# Designing a minibinder against acetylglutamate kinase

This site poses a problem of mixed chemistry: nonpolar side chains lie among charged groups and exposed backbone, and a binder must cover the former without stranding the latter away from water. The target was a bacterial acetylglutamate kinase, possibly a single domain of it, and the binder had 78 residues.

Target sequence: MPHHSTPPTLADLETIAQAAFADIPEELRRFAADVVIRVDDFPDEEVEREMDLESPFDLLGLYRGSAMDIHAFGGVPGDVDMIFLYRRPLLDYWCETGEDISTLVKHVLIHEIGHHFGLSDDDMQRIEDEA

Starting binder: QREREERRERVRREQVPLALLLARFFARFFGVPPSPSLLDIFAEAALRRYDELVRAAESGEPEVEVESGFRRDDLLKR

This is the structural model for those sequences.
């Protein structure tokens, strides 16, 4: 969370996301070192259509990539794996709930990292349901 | 088919150390106790990914990109 009252900028959220990424243990982080983290204000129109969004505010983050191939080192390089975090949806949720913005961003980022390691949304729900 | 099953079983065994690291990290992050069922989630995901890669290689078609999002409603379920 920022220490002052101004809303976090794109750069502020990028800093929070990078700090959250650095908090991942080195033994795991090395498998995600090439994943690019980007912060945009909203998903683009193609994503809205593909995800069947009723509103661009419905999507907080997105993973786009081939997921990690943990069985075969030295596989053929593909397109760059991407994690998107969406600033305006995140801020809208933050303002509505009063949650800590750094905790929110970290939660969304780690969820998308789960997809890189091959977890489905159902897999992640199963993990959270054990709480 | 026998060769494929032997490779798949090898992959299952080789993935256990990484699955343990992932299970510990995600358990700590979500505040849940570590458990064998949590490890199974990661082991199953690794095999599912392996099967996808094998299918893509055998078909000759490009693998479709994973596109998966975190929705506002996923937080509101709490």

All structures and effects on binding were computed, from a prediction model's assessment of the interface, and none was measured. Each trial made replacements in the binder and was compared with the reference, the best design up to that point.

## Trial 1: Y50E

Y50E lowered predicted affinity. In binder helix 2, the tyrosine had rested against target H71, whereas glutamate found no steady partner. The lost ring contact probably mattered, and the starting design remained the reference.

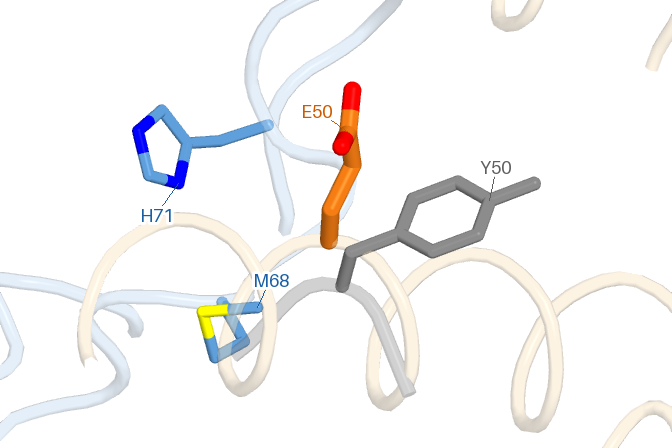
Y50E near target M68 and H71, with the old side chain gray, the new one orange and target residues blue. Only one of the repeated predictions is pictured each time, with dashes for its possible hydrogen bonds; the text counts only contacts that most of the models share.

## Trial 2: Q15S and R48Y

Q15S with R48Y gave a far poorer predicted binder and was discarded. Binder Q15 had touched target I70, while R48 had hydrogen-bonded to the target G118 backbone and formed a salt bridge with D123. Tyrosine cannot supply that charge, but the variant could not be placed reliably, leaving the cause uncertain.

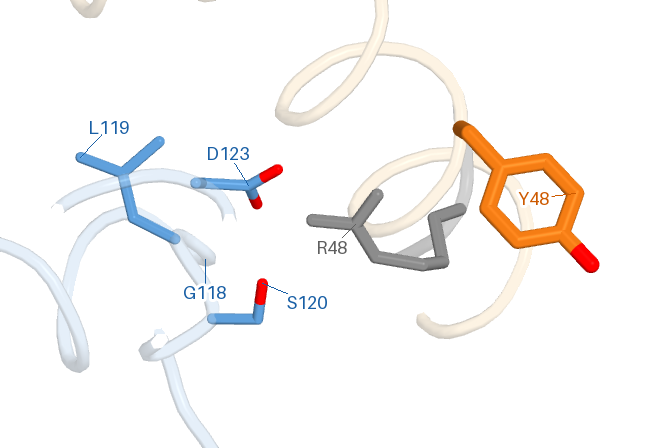
R48Y, laid onto the earlier design's pose, near target G118 and D123.

## Trial 3: R71M

R71M left predicted affinity about the same. This strand position exchanged a hydrogen bond to the target M51 backbone for contact with L53 and D58, perhaps an even trade. The reference stood.

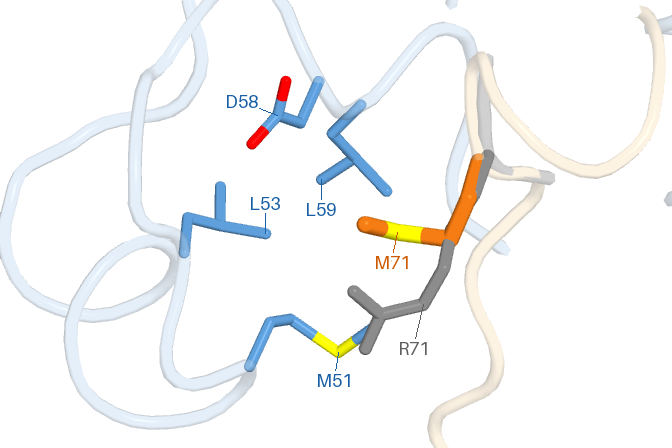
R71M near target M51, L53 and D58.

## Trial 4: F70V

F70V was predicted to be advantageous and entered the reference. Valine preserved the binder strand's hydrogen bonds with target L60, G61 and E112 and still met V108 and H111, though packing against L60 lapsed. Binder L76 also gained contact with target Y93. Valine's preference for strand geometry may have helped, since the contacts alone offered no clear explanation.

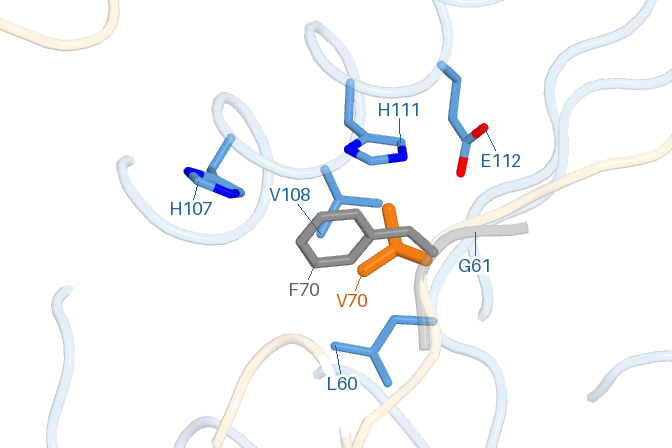
F70V near target L60, V108 and H111.

## Trial 5: R48L and L75I

Predicted affinity fell sharply with R48L and L75I, so neither was kept. Leucine at binder position 48 lost the bonds to target G118 and D123. Isoleucine in helix 3 retained target Y93 and H107 and added L60, making the missing arginine the likelier, though unproven, cause.

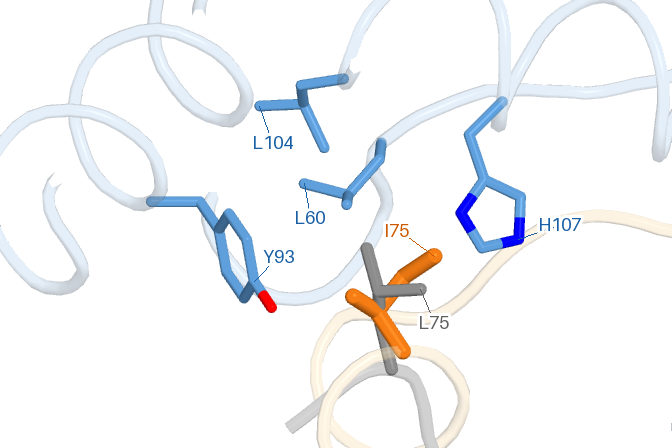
L75I near target L60, Y93 and H107.

## Trial 6: L21F and F30N

Together, L21F and F30N were predicted to be severely damaging and were dropped. In binder helix 1, L21 had touched target L28, and F30 had covered H107, I127 and E128. Crowding at the first position or lost coverage at the second was plausible, but no dependable binding arrangement emerged to distinguish them.

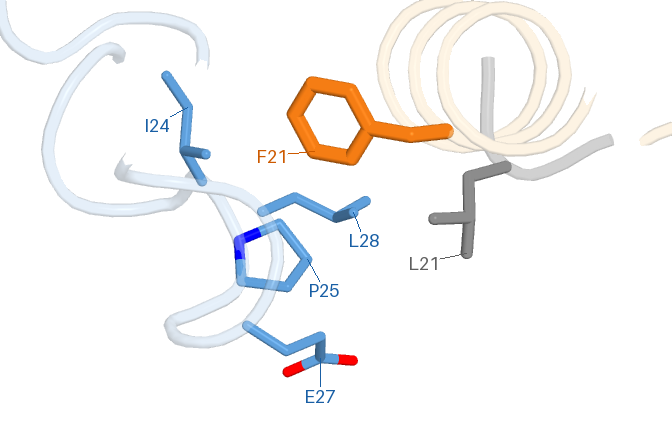
L21F near target E27 and L28.

## Trial 7: Q15E and R72Q

Q15E with R72Q made a much poorer predicted binder, leaving the reference unchanged. Binder E15 lost target I70 and only grazed H71. In helix 3, Q72 kept its backbone bond to target D58 but lost contact with Y93 and the salt bridges to D92 and E96. That acidic patch probably favored a positive charge, although either replacement could have contributed.

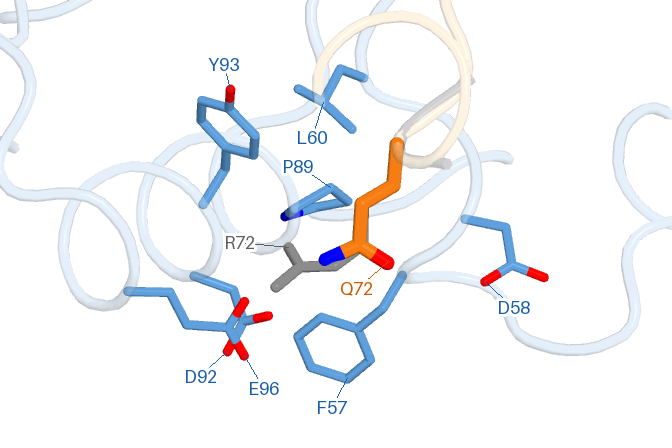
R72Q near target D58, D92, Y93 and E96.

## Trial 8: L18I

L18I was predicted to be tolerated but was not adopted. Both isomers lay against target F31 and I70, suggesting that this helix 1 position accepted either branching pattern.

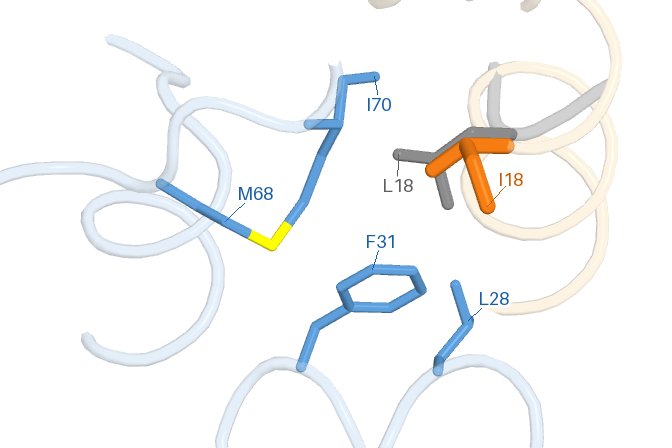
L18I near target F31 and I70.

## Trial 9: F29M and E65F

Predicted affinity hardly moved with F29M and E65F, and the reference stayed. Binder M29 retained target K106 and I110 while losing H107. In the loop before the binder strand, F65 met target R64 and G65 much as glutamate had. Neither original side chain appeared indispensable.

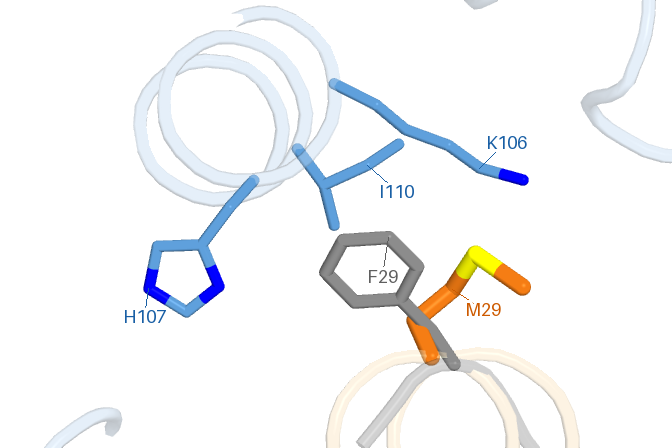
F29M near target K106, H107 and I110.

## Trial 10: S68N and L75W

S68N with L75W produced a comparable predicted binder, which was not retained. Binder N68 kept its backbone pairing with target Y63 but lost serine's hydrogen bonds to H115 and D121. W75 extended beyond target Y93 and H107 to L60, V108 and H111. Gains and losses may have cancelled.

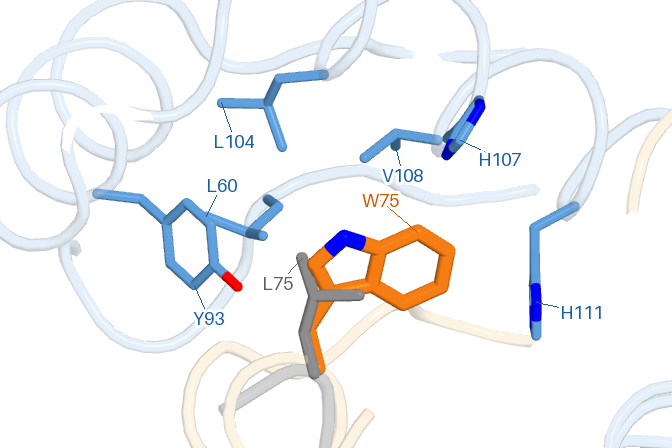
L75W near target L60, Y93, H107, V108 and H111.

## Trial 11: F30Y and E65R

Predicted affinity rose with F30Y and E65R, and both joined the reference. Binder Y30 kept phenylalanine's contacts with target H107, I127 and E128. R65 left target R64, reached D79, hydrogen-bonded to S66 and formed a salt bridge with D81. A positive charge plausibly suited this acidic loop, but neither replacement was tested alone.

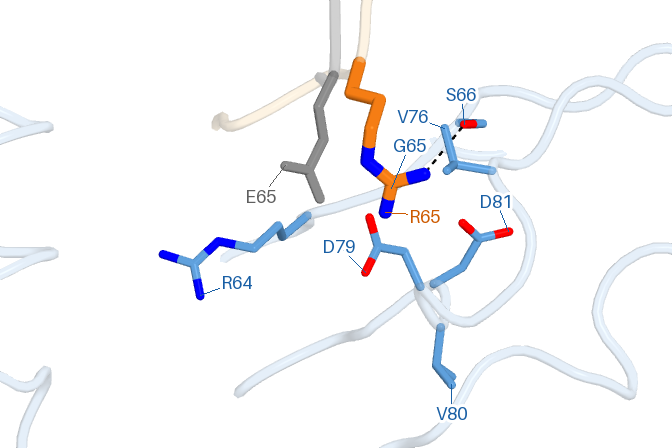
E65R near target S66, D79 and D81.

## Trial 12: V32E and R78Q

V32E and R78Q were jointly predicted to be highly damaging and were set aside. In the loop after binder helix 1, E32 retained target A131 but lost E130, possibly through charge repulsion. At the binder's C terminus, glutamine lost arginine's salt bridge to target E99 and its contact with H107.

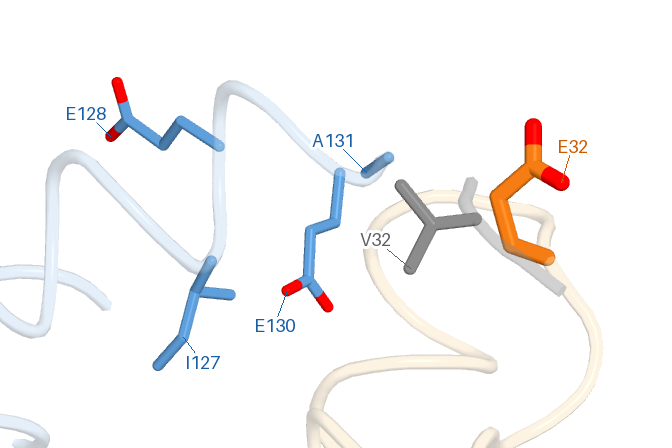
V32E near target E130 and A131.

## Trial 13: E14Y and F26Q

Predicted affinity dropped steeply with E14Y and F26Q, so the reference held. Binder Y14 did not maintain glutamate's contact with target H71. F26 had spanned target I110, G114 and L119, whereas glutamine reached only I110. A polar amide probably suited this nonpolar patch poorly, though the paired change blurred the blame.

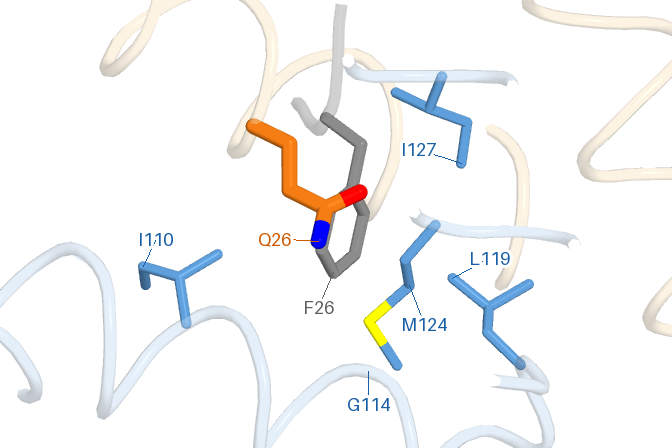
F26Q near target I110, G114 and L119.

## Trial 14: F26M

F26M gave a poorer predicted binder and was rejected. Like glutamine, methionine kept target I110 but lost G114 and L119. Nonpolar character alone was apparently insufficient, and the ring's breadth probably mattered.

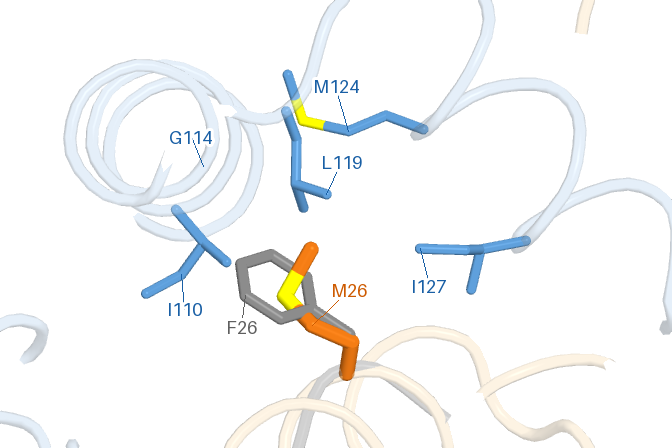
F26M near target I110, G114 and L119.

## Trial 15: F29H and L38V

F29H with L38V gave a better predicted binder, which became the reference. Binder H29 touched only target I110, giving up K106 and H107, while V38 in helix 2 kept target I127 and E130. Binder F26 additionally reached target I113. These contacts did not clearly explain the gain or assign it to either replacement.

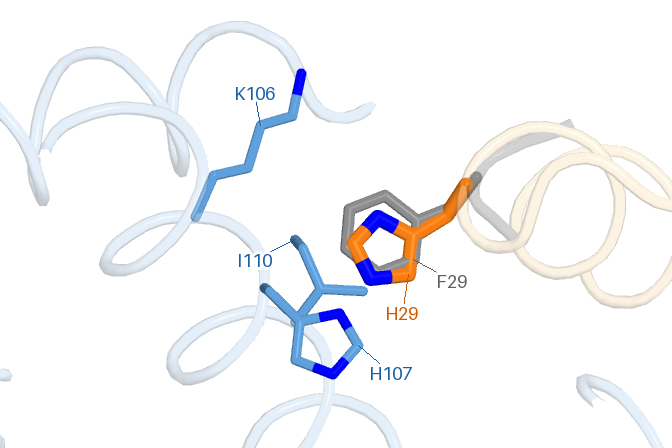
F29H near target K106, H107 and I110.

## Trial 16: H29Y

H29Y reduced predicted affinity, so histidine stayed. Tyrosine retained target I110, reached K106 and H107, and hydrogen-bonded to H107. However, binder Y30 lost its own contact with H107, suggesting that the neighboring rings competed. Extra contacts at one position need not improve the whole interface.

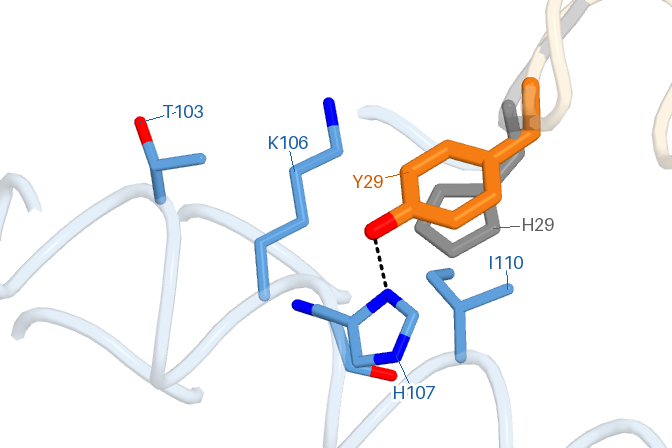
H29Y near target K106, H107 and I110.

## Trial 17: R49W and L76I

A large fall in predicted affinity followed R49W with L76I, and both were abandoned. In binder helix 2, tryptophan touched target A67 and M68 but lost the hydrogen bond to the A67 backbone. In helix 3, I76 scarcely reached target Y93, which leucine had contacted. Either loss could have mattered.

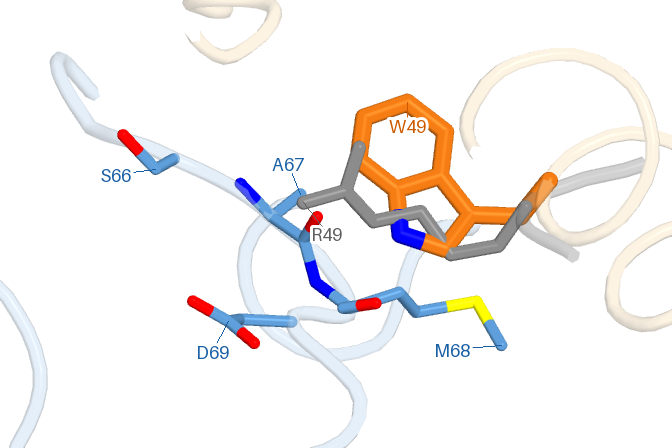
R49W near target A67 and M68.

## Trial 18: A45K

A45K was predicted to be strongly damaging and was not carried forward. The helix 2 alanine had only brushed target G118, L119 and D123. Lysine engaged them, hydrogen-bonding to the G118 backbone and pairing with D123. Yet binder E44 lost its salt bridge to target R126, and binder L18 and Y30 lost target I70 and H107, respectively. The long side chain may have pushed the interface out of alignment.

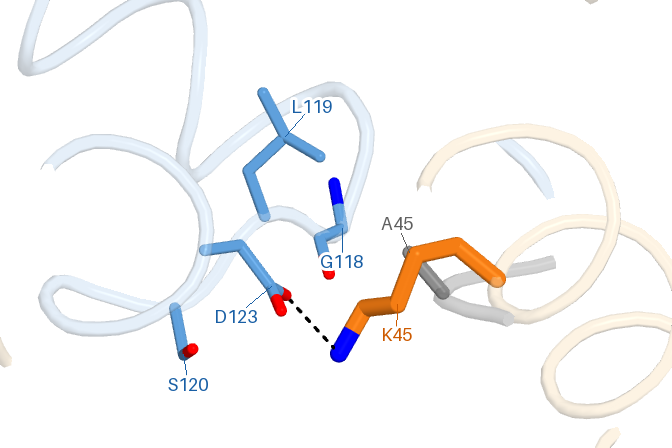
A45K near target G118, L119 and D123.

## Trial 19: V32W and V66Q

V32W with V66Q yielded a far poorer predicted binder and did not replace the reference. Binder W32 kept target A131 but traded E130 for I127 and E128, while binder Y30 lost I127, possibly through crowding. On the binder strand, Q66 kept its backbone bond to target G65 but lost contact with Y63 and H115.

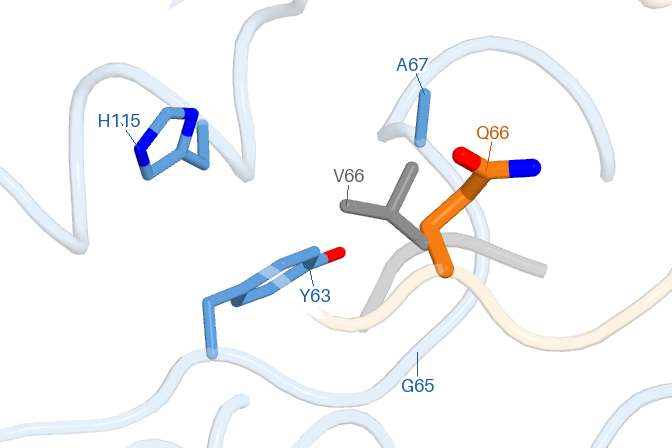
V66Q near target Y63, G65 and H115.

## The resulting design

The best design came from trial 15 and carried F29H, F30Y, L38V, E65R and F70V. It was a far better predicted binder than the start, with a confidently modelled interface.

Final binder: QREREERRERVRREQVPLALLLARFFARHYGVPPSPSVLDIFAEAALRRYDELVRAAESGEPEVRVESGVRRDDLLKR

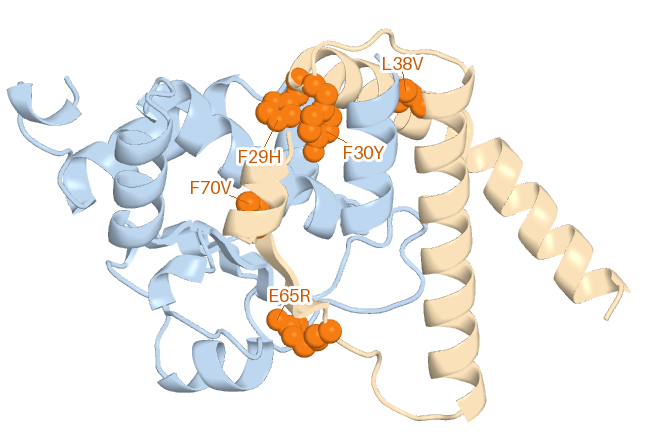
The final complex, with the target pale blue, the binder pale orange and side chains differing from the start as orange spheres.

## What this target wants

The predictions favored nonpolar coverage by binder helices 1 and 2. Single replacements supported phenylalanine at position 26, against target I110, G114 and L119, and either leucine or isoleucine at 18. Binder L22, F25 and F42 extended this surface but were never varied. Histidine was preferred to tyrosine at 29, beside an aromatic residue at 30, and tyrosine to glutamate at 50.

The binder strand paired with target backbone through positions 66, 68 and 70. Valine was favored over phenylalanine at 70 and, less certainly, over glutamine at 66.

Binder arginines met the target's acidic groups: R48 with D123, R65 with D81, R72 with D92 and E96, and R78 with E99. Their support came from paired replacements, so their individual importance remained uncertain.

The predictions argued against lengthening binder A45 to lysine, replacing the ring at 26 with a flexible chain and, more tentatively, removing those arginines or R49, or putting an acidic or bulky residue at 32. Above all, they disfavored new contacts that came at the expense of established ones nearby.